Designing a minibinder against bacterial ornithine aminotransferase

Target, ornithine aminotransferase: MDVFNPGDHGSTFGGNPLAAAIGNAALDVIIDENLCEQAAVNGDDFMSKLRALSSPHIKEVRGKGLLIGVELHPSSGGARRFCKALAKEGLLAKETRDHVIRFAPPLVITPEEIDWAMSKIAKVLM

Starting binder: DLHIRRLVERFIFLLAPRVAHYLMYINPEPITREKIVEVVTEAVKEVAKKHPELSESDLKEIVEKTVNEVADFLDVN

Structure prediction before any mutation:
């Protein structure tokens, strides 16, 4: 139930049937047109806020719904150090291609949780 | 027909970030294409149980596109 809450800050999630749980309970909700629209709206909101940050490290923000990528300038020394700093603030992210930070927040993320994430991103990436 | 196409697109749109979230934050194993295929295939089996209107080709499309989208997102070959 709480497996995908971004506010849990690295808490251990439940057991072995998680892939089946992804398919079961969440998919009944996924068919709902409102959830699909809300995921698109929240993804756009997140990307809009990332772009507005005007970070000296951010080259480009890309995304499709809640699959978010933040490309950094190569001169910023790679994404790994930023991902480590974000993890210390409680926001988990993944480095790809050396210079990209990936976020995949849960489908039920709220605007308040996006703002929380932005406060941590601003602290680390400004 | 158009209804089925919209349904397929919605599944891909919502499954990809959900699978990516699991792989990034919960899965203790290395993220390989084989692992992505495993997780996506299992999730789509649950879709199939609840959506008999989706043909086998529709389900295959959901698997293939979701796997490709997650693999591209996570930089996995």
């Amino acid at each position: 139930m709480d497996v995908f809450n971004p506010g849990d800050h690295g808490s251990t999630f439940g057991g072995n049937p998680l892939a089946a749980a992804i398919g079961n309970a969440a998919l009944d909700v996924i068919i709902d047109e409102n959830l699909c629209e809300q995921a698109a709206v929240n993804g756009d909101d997140f990307m809009s806020k990332l772009r507005a940050l005007s970070s000296p490290h951010i080259k480009e923000v890309r995304g499709k719904g809640l699959l978010i990528g933040v490309e950094l300038h190569p001169s910023s020394g790679g994404a790994r150090r930023f991902c480590k700093a974000l993890a210390k603030e409680g926001l988990l992210a993944k480095e790809t291609r050396d210079h990209v930070i990936r976020f995949a927040p849960p489908l039920v993320i709220t605007p308040e949780e996006i703002d929380w994430a932005m406060s941590k991103i601003a602290k680390v990436l400004m | 027909d158009l209804h089925i196409r919209r349904l397929v697109e919605r599944f891909i749109f919502l499954l990809a970030p959900r699978v990516a979230h699991y792989l990034m934050y919960i899965n203790p194993e290395p993220i390989t294409r084989e692992k992505i295929v495993e997780v996506v295939t299992e999730a789509v089996k649950e879709v199939a149980k609840k959506h008999p209107e989706l043909s086998e080709s529709d389900l295959k499309e959901i698997v293939e596109k979701t796997v490709n989208e997650v693999a591209d997102f996570l930089d996995v070959n």

All structures here are computed rather than measured, so every effect on binding should be read as a prediction.

1. The double mutant F11A, A43L is predicted to be beneficial relative to the starting design. In binder helix 1, F11 rests against target L27 and I31, while the smaller A11 keeps only I31. In helix 2, A43 grazes target A19, G23 and L27, and L43 has no stable target partner. These contacts do not explain the gain, and neither edit can be credited alone. Both pass into the baseline, the best design so far, on which each new mutant is built.

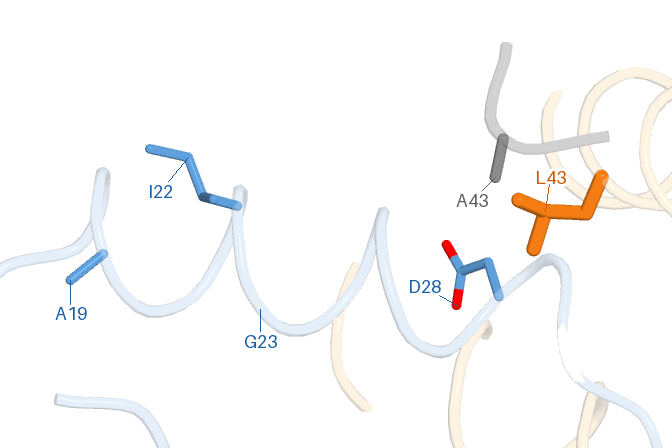
A43L near target A19, I22, G23 and D28, with the old side chain in gray, the new one in orange and target residues in blue. Here and below, any dashes link polar atoms that lie close in one sampled model; the text goes by what most predictions agree on, which may be fewer bonds.

2. P17I is predicted to be strongly deleterious on this baseline. Binder P17, in helix 1, lies against a hydrophobic patch formed by target L66, L67 and L107. Isoleucine is chemically reasonable beside leucines, but the mutant cannot be placed confidently on the target, leaving no new contacts to explain the result. The edit is dropped.

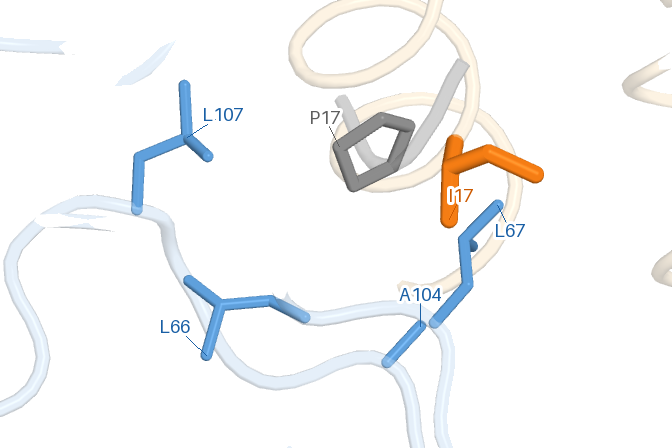
P17I, laid onto the baseline pose, with target L66, L67, A104 and L107.

3. For E69D, the prediction is deleterious. Binder E69, in helix 3, forms a salt bridge with target K64 and packs against both K64 and L67. Aspartate, one methylene shorter, keeps the bridge but loses the packing. The salt bridge from binder D72 to target R97 also goes, as does the contact of binder L74 with target K94. Reach therefore seems to matter even when charge is conserved.

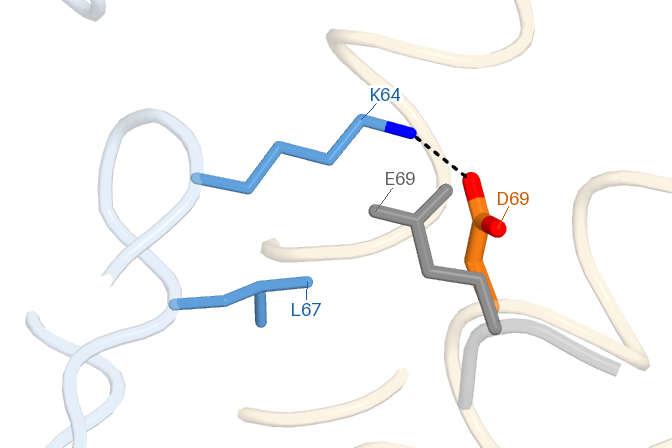
E69D beside target K64 and L67.

4. Together, A20G and F73I are predicted to be strongly deleterious. Binder A20 only brushes target L67 and A104, whereas F73, in helix 3, nestles among target L67, I68, R102 and A104 and makes a backbone hydrogen bond to R102. The mutant has no reliable pose. Isoleucine may fill the aromatic site poorly, or glycine may loosen helix 1, and the pair cannot separate these possibilities.

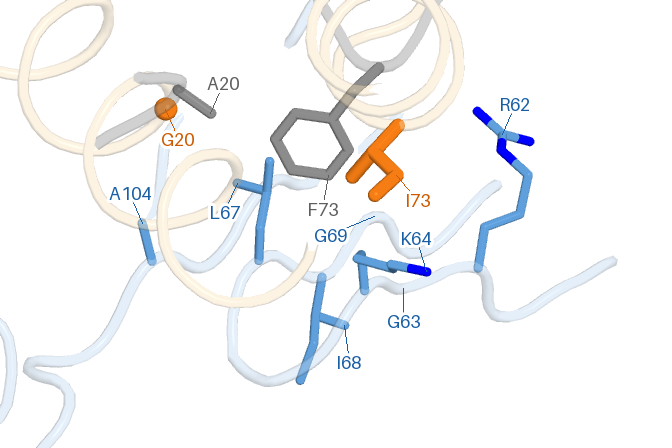
F73I and A20G, with target residues including K64, L67, I68 and A104.

5. The mutant R18F, L74G is predicted to be deleterious. In helix 1, F18 retains the arginine's contact with target L107 and adds I30. In helix 3, glycine removes the side chain that leans on target K94, leaving a faint touch on T96. Among other changes, binder R10 loses its salt bridge to target E33. The added hydrophobic contact apparently does not offset the losses.

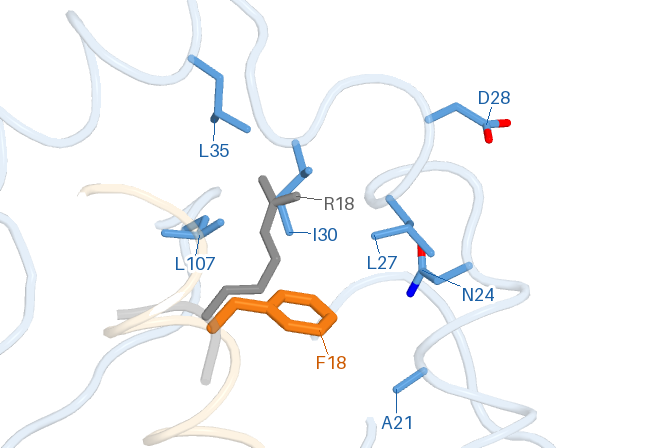
R18F among target residues including L27, I30, L35 and L107.

6. Combining P17M with R18L is predicted to be strongly deleterious. In the baseline, these neighboring binder residues both touch target L107, and P17 also covers target L66 and L67. No trustworthy pose emerges for the mutant, so the cause is unresolved. Simply offering hydrophobic side chains to a hydrophobic patch is not enough here.

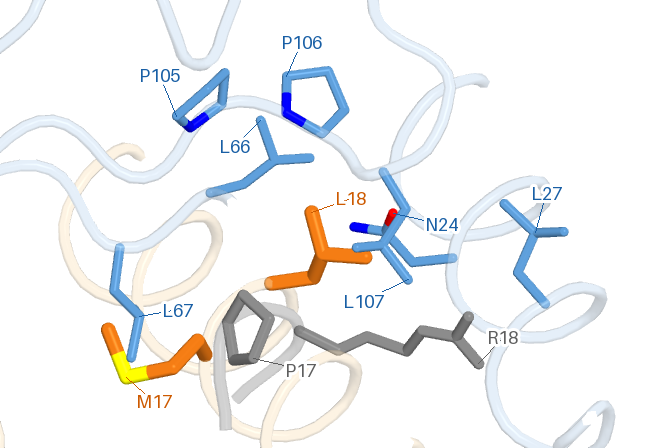
P17M and R18L, superimposed on the baseline pose, near target L66, L67, P106 and L107.

7. H21Q is predicted to be deleterious. Binder H21, in helix 1, hydrogen bonds to the backbone of target A104 and sits against P106. Glutamine touches A104 but makes neither original interaction, and binder Y25 also loses its hydrogen bond to that backbone. The rigid imidazole probably combines polar bonding and packing in a way that a flexible amide does not.

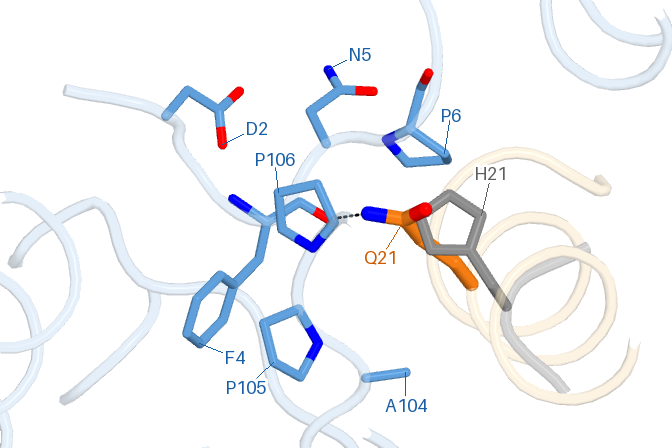
H21Q with target residues including P6, A104, P105 and P106.

8. The pair P17V, R18Q is predicted to be strongly deleterious. It puts a branched side chain where binder P17 meets target L66, L67 and L107, and a shorter, uncharged one where R18 meets L107. The modeled placement is too uncertain to show what replaces those contacts, and neither edit can be blamed alone.

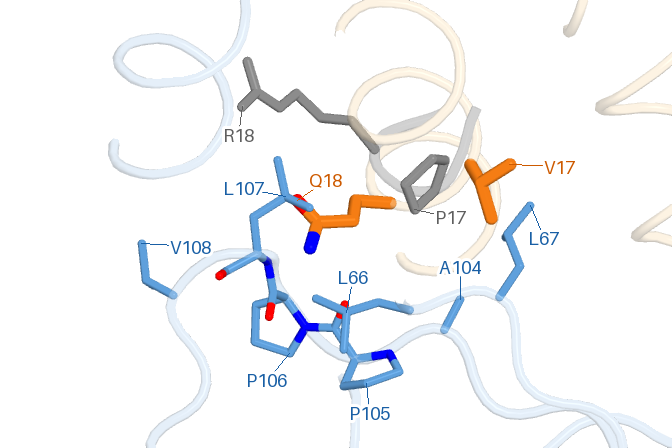
P17V and R18Q, overlaid on the baseline pose, near target L66, L67, P105 and L107.

9. With A11R and A16Q, the predicted effect is deleterious. Binder R11 trades alanine's packing on target I31 for a salt bridge with D32, and Q16 turns a marginal contact with target L67 into a firmer one. However, binder L7 leaves target I31, and binder P17 leaves target L66 and L67. The longer side chains may gain their contacts at the expense of the existing fit of helix 1.

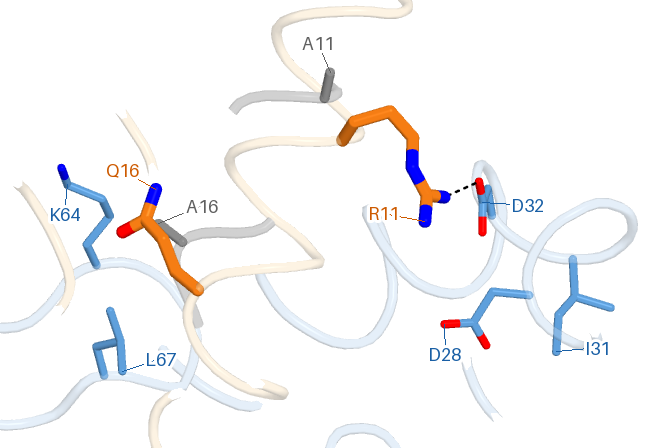
A11R and A16Q with target D28, I31, D32, K64 and L67.

10. A16S with L43I is predicted to be neutral. Serine, like alanine, only skims target L67, while I43 reaches target L27 and V29, where L43 has no steady contact. Binder H21 gains packing on target A104, and binder E69 loses packing on target K64. Gains and losses may cancel, and the baseline still carries only F11A and A43L.

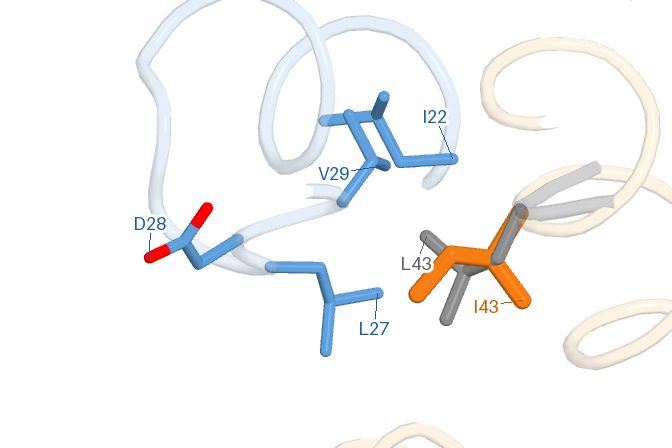
L43I, with the old binder laid onto the new pose, beside target I22, L27, D28 and V29.

11. The mutant H21V, I26R is predicted to be strongly deleterious. V21 touches target P6 and A104, but its side chain cannot replace the histidine's hydrogen bond. Binder position 26 stays peripheral, near target A21. The binder shifts, losing the R10 bridge to target E33 and the Y25 bond to target A104. This agrees with H21Q in suggesting a role for histidine, although I26R may contribute.

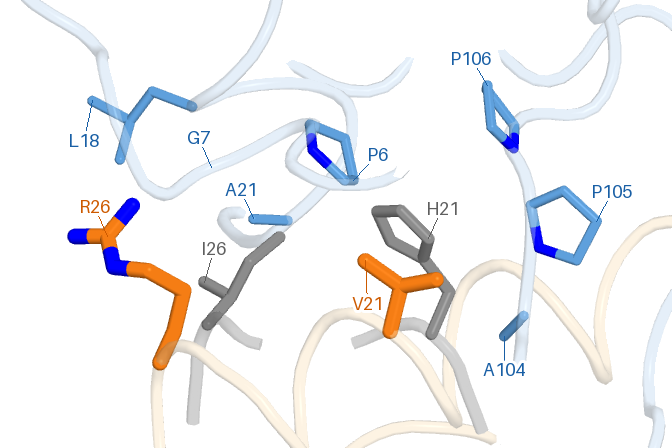
H21V and I26R with target residues including P6, G7, A21 and A104.

12. R18K and F73W are jointly predicted to be deleterious. K18 keeps target L107 and adds A26 and D28. W73 preserves the backbone hydrogen bond to target R102 and most of the packing, but exchanges target I68 for F103. Binder D72 also loses its bridge to target R97. The larger ring may seat helix 3 differently, though its effect is not isolated.

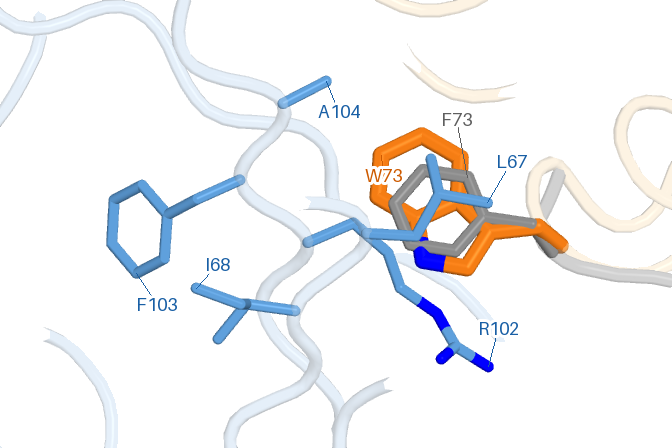
F73W among target L67, I68, R102, F103 and A104.

13. Pairing A16S with Y25H is predicted to be beneficial. S16 remains at the fringe of target L67. In helix 1, H25 still rests on target L92 but gives up the tyrosine's packing on A104 and its hydrogen bonds to the L92 and A104 backbones. Meanwhile, binder H21 gains packing on target A104, and binder E38 on target L18. A smaller ring may let its neighbors settle, but Y25H is not tested alone and the contacts give no clear explanation. Both edits join the baseline.

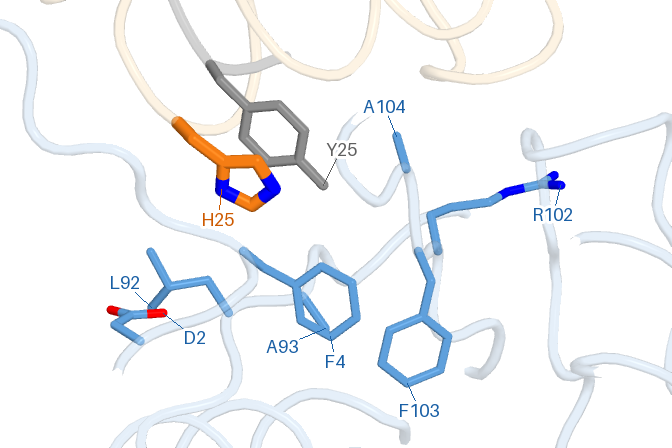
Y25H near target residues including L92, A93, F103 and A104.

14. R10T is predicted to be deleterious. Binder R10, in helix 1, lies along target E33 and C36 and forms a salt bridge with E33. Threonine keeps C36 and picks up target I31, but it is short and uncharged. Loss of the ion pair is the likeliest cost.

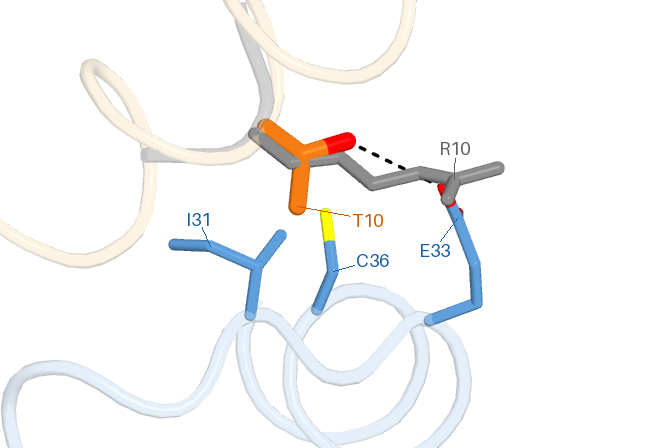
R10T beside target I31, E33 and C36.

15. For L14F with E42Q, the prediction is strongly deleterious. Binder L14 fits among target I31, L35, C36 and L107, and phenylalanine swaps I31 for I30. In helix 2, Q42 hydrogen bonds to target N16 in place of the glutamate's contact with I22. Binder R10 loses its bridge to target E33, while F13 and H21 lose packing on target K64 and A104, respectively. The bulky ring may disturb helix 1, but E42Q could share the blame.

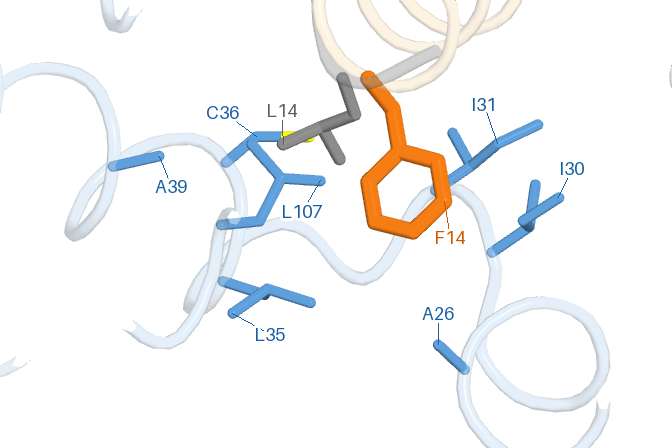
L14F surrounded by target residues including I30, I31, L35, C36 and L107.

16. The single edit D75E is predicted to be deleterious. Binder D75, in the loop after helix 3, touches target T96 and R97 and forms a salt bridge with R97. Glutamate keeps these interactions, adding a hydrogen bond to T96 and a bridge to target R102. Yet binder F73 loses target A104, and binder L74 loses target K94. The new polar contacts may be worth less than the packing they displace.

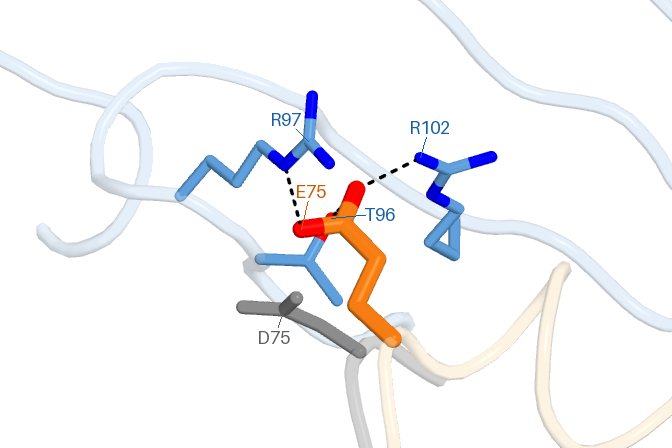
D75E with target T96, R97 and R102.

17. P17I, made on the current baseline, is predicted to be beneficial. Here binder P17 touches only target L66 and L67, and isoleucine extends that coverage to L107. Binder H25 gains a hydrogen bond to the target A104 backbone, and H21 moves its packing from target A104 to P105. Isoleucine plausibly fills the leucine patch better, and it restores a helical backbone NH. The same edit is strongly deleterious in mutant 2, which lacks A16S and Y25H, so its value appears to depend on its surroundings. P17I enters the baseline.

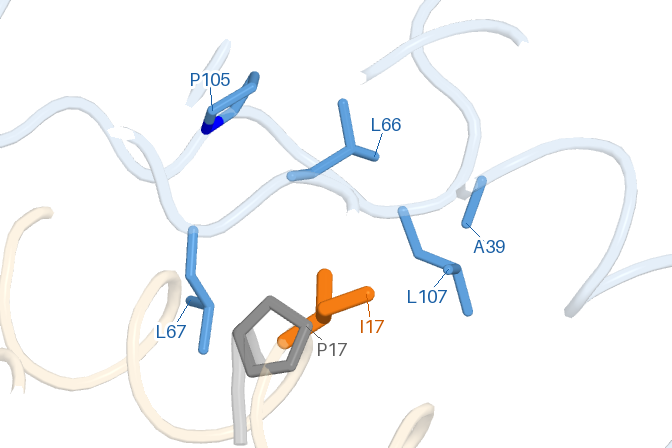
P17I with target A39, L66, L67, P105 and L107.

18. R18I plus D72E is predicted to be strongly deleterious. In the baseline, binder R18 contacts target L107, and D72, in helix 3, pairs with target R97. The mutant yields no dependable pose to interpret. Every replacement of R18 fares poorly, but each comes with a second edit, so a need for arginine remains unproven.

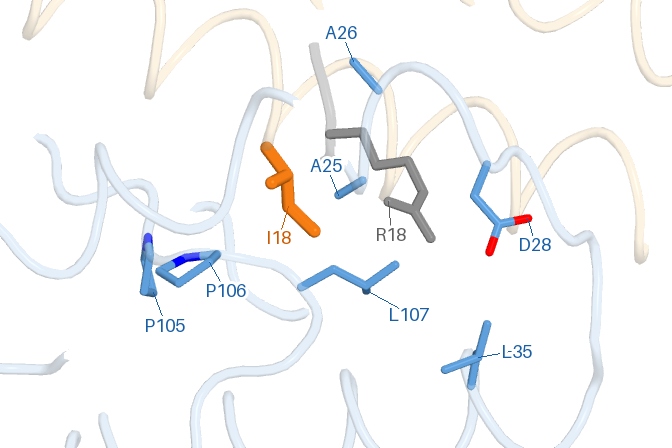
R18I, laid onto the baseline pose, near target A26, D28, L35 and L107.

19. The mutant L43E, D75A is predicted to be neutral. Binder position 43 moves from a glancing contact with target V29 to packing on I22. A75 still touches target T96 and R97, without the salt bridge. The pose shifts, and binder L7, R10 and A11 all part from target I31. The contacts do not explain why these losses are tolerated, and neither edit is kept.

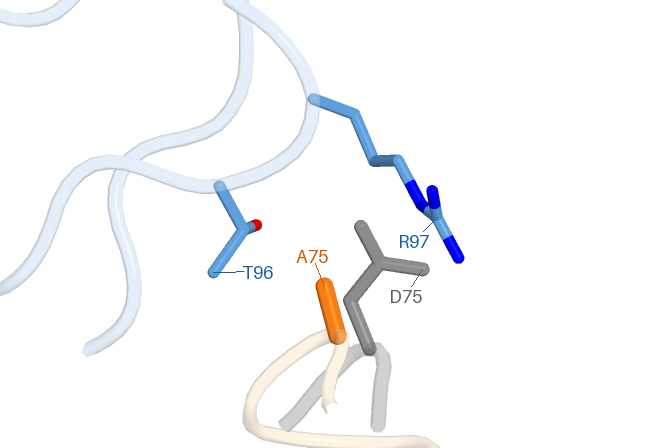
D75A beside target T96 and R97.

The best design overall is mutant 17, which carries F11A, A16S, P17I, Y25H and A43L. Together these edits are predicted to be strongly beneficial relative to the start, and the interface is modeled with confidence.

Final binder: DLHIRRLVERAIFLLSIRVAHYLMHINPEPITREKIVEVVTELVKEVAKKHPELSESDLKEIVEKTVNEVADFLDVN

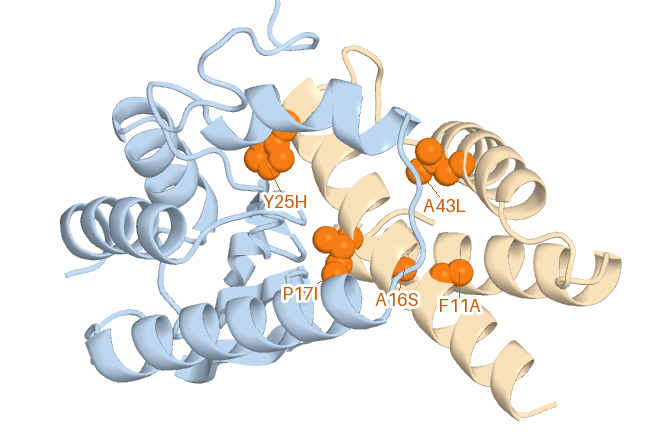
The final complex, with the target in pale blue, the binder in pale orange and side chains that differ from the start as orange spheres.

The predictions favor a binder whose helix 1 covers the target's hydrophobic surface with closely fitted side chains. Binder L14 sits among target I31, L35, C36 and L107, and the aromatic F13, never edited, spans target C36, A39, A40, K64 and G65. Isoleucine at binder position 17 suits target L66, L67 and L107, given S16 and H25. Small residues at binder positions 11 and 16 accompany this fit, and histidines at 21 and 25 hydrogen bond to the target A104 backbone.

In helix 3, the predictions favor keeping F73 against target L67, I68, R102 and A104, and L74 against target K94. They also favor charged side chains with enough reach: binder R10 for target E33, and binder E69 for target K64. Binder D72 and D75 pair with target R97, although the D75 bridge is lost in a neutral double mutant.

The predictions argue against shortening binder R10 or E69, replacing H21, or lengthening D75. On the weaker evidence of paired edits, they also discourage replacing R18 or F73 and adding bulk at positions 11, 14 and 16. A new contact is seldom favored here when it comes at the cost of established ones.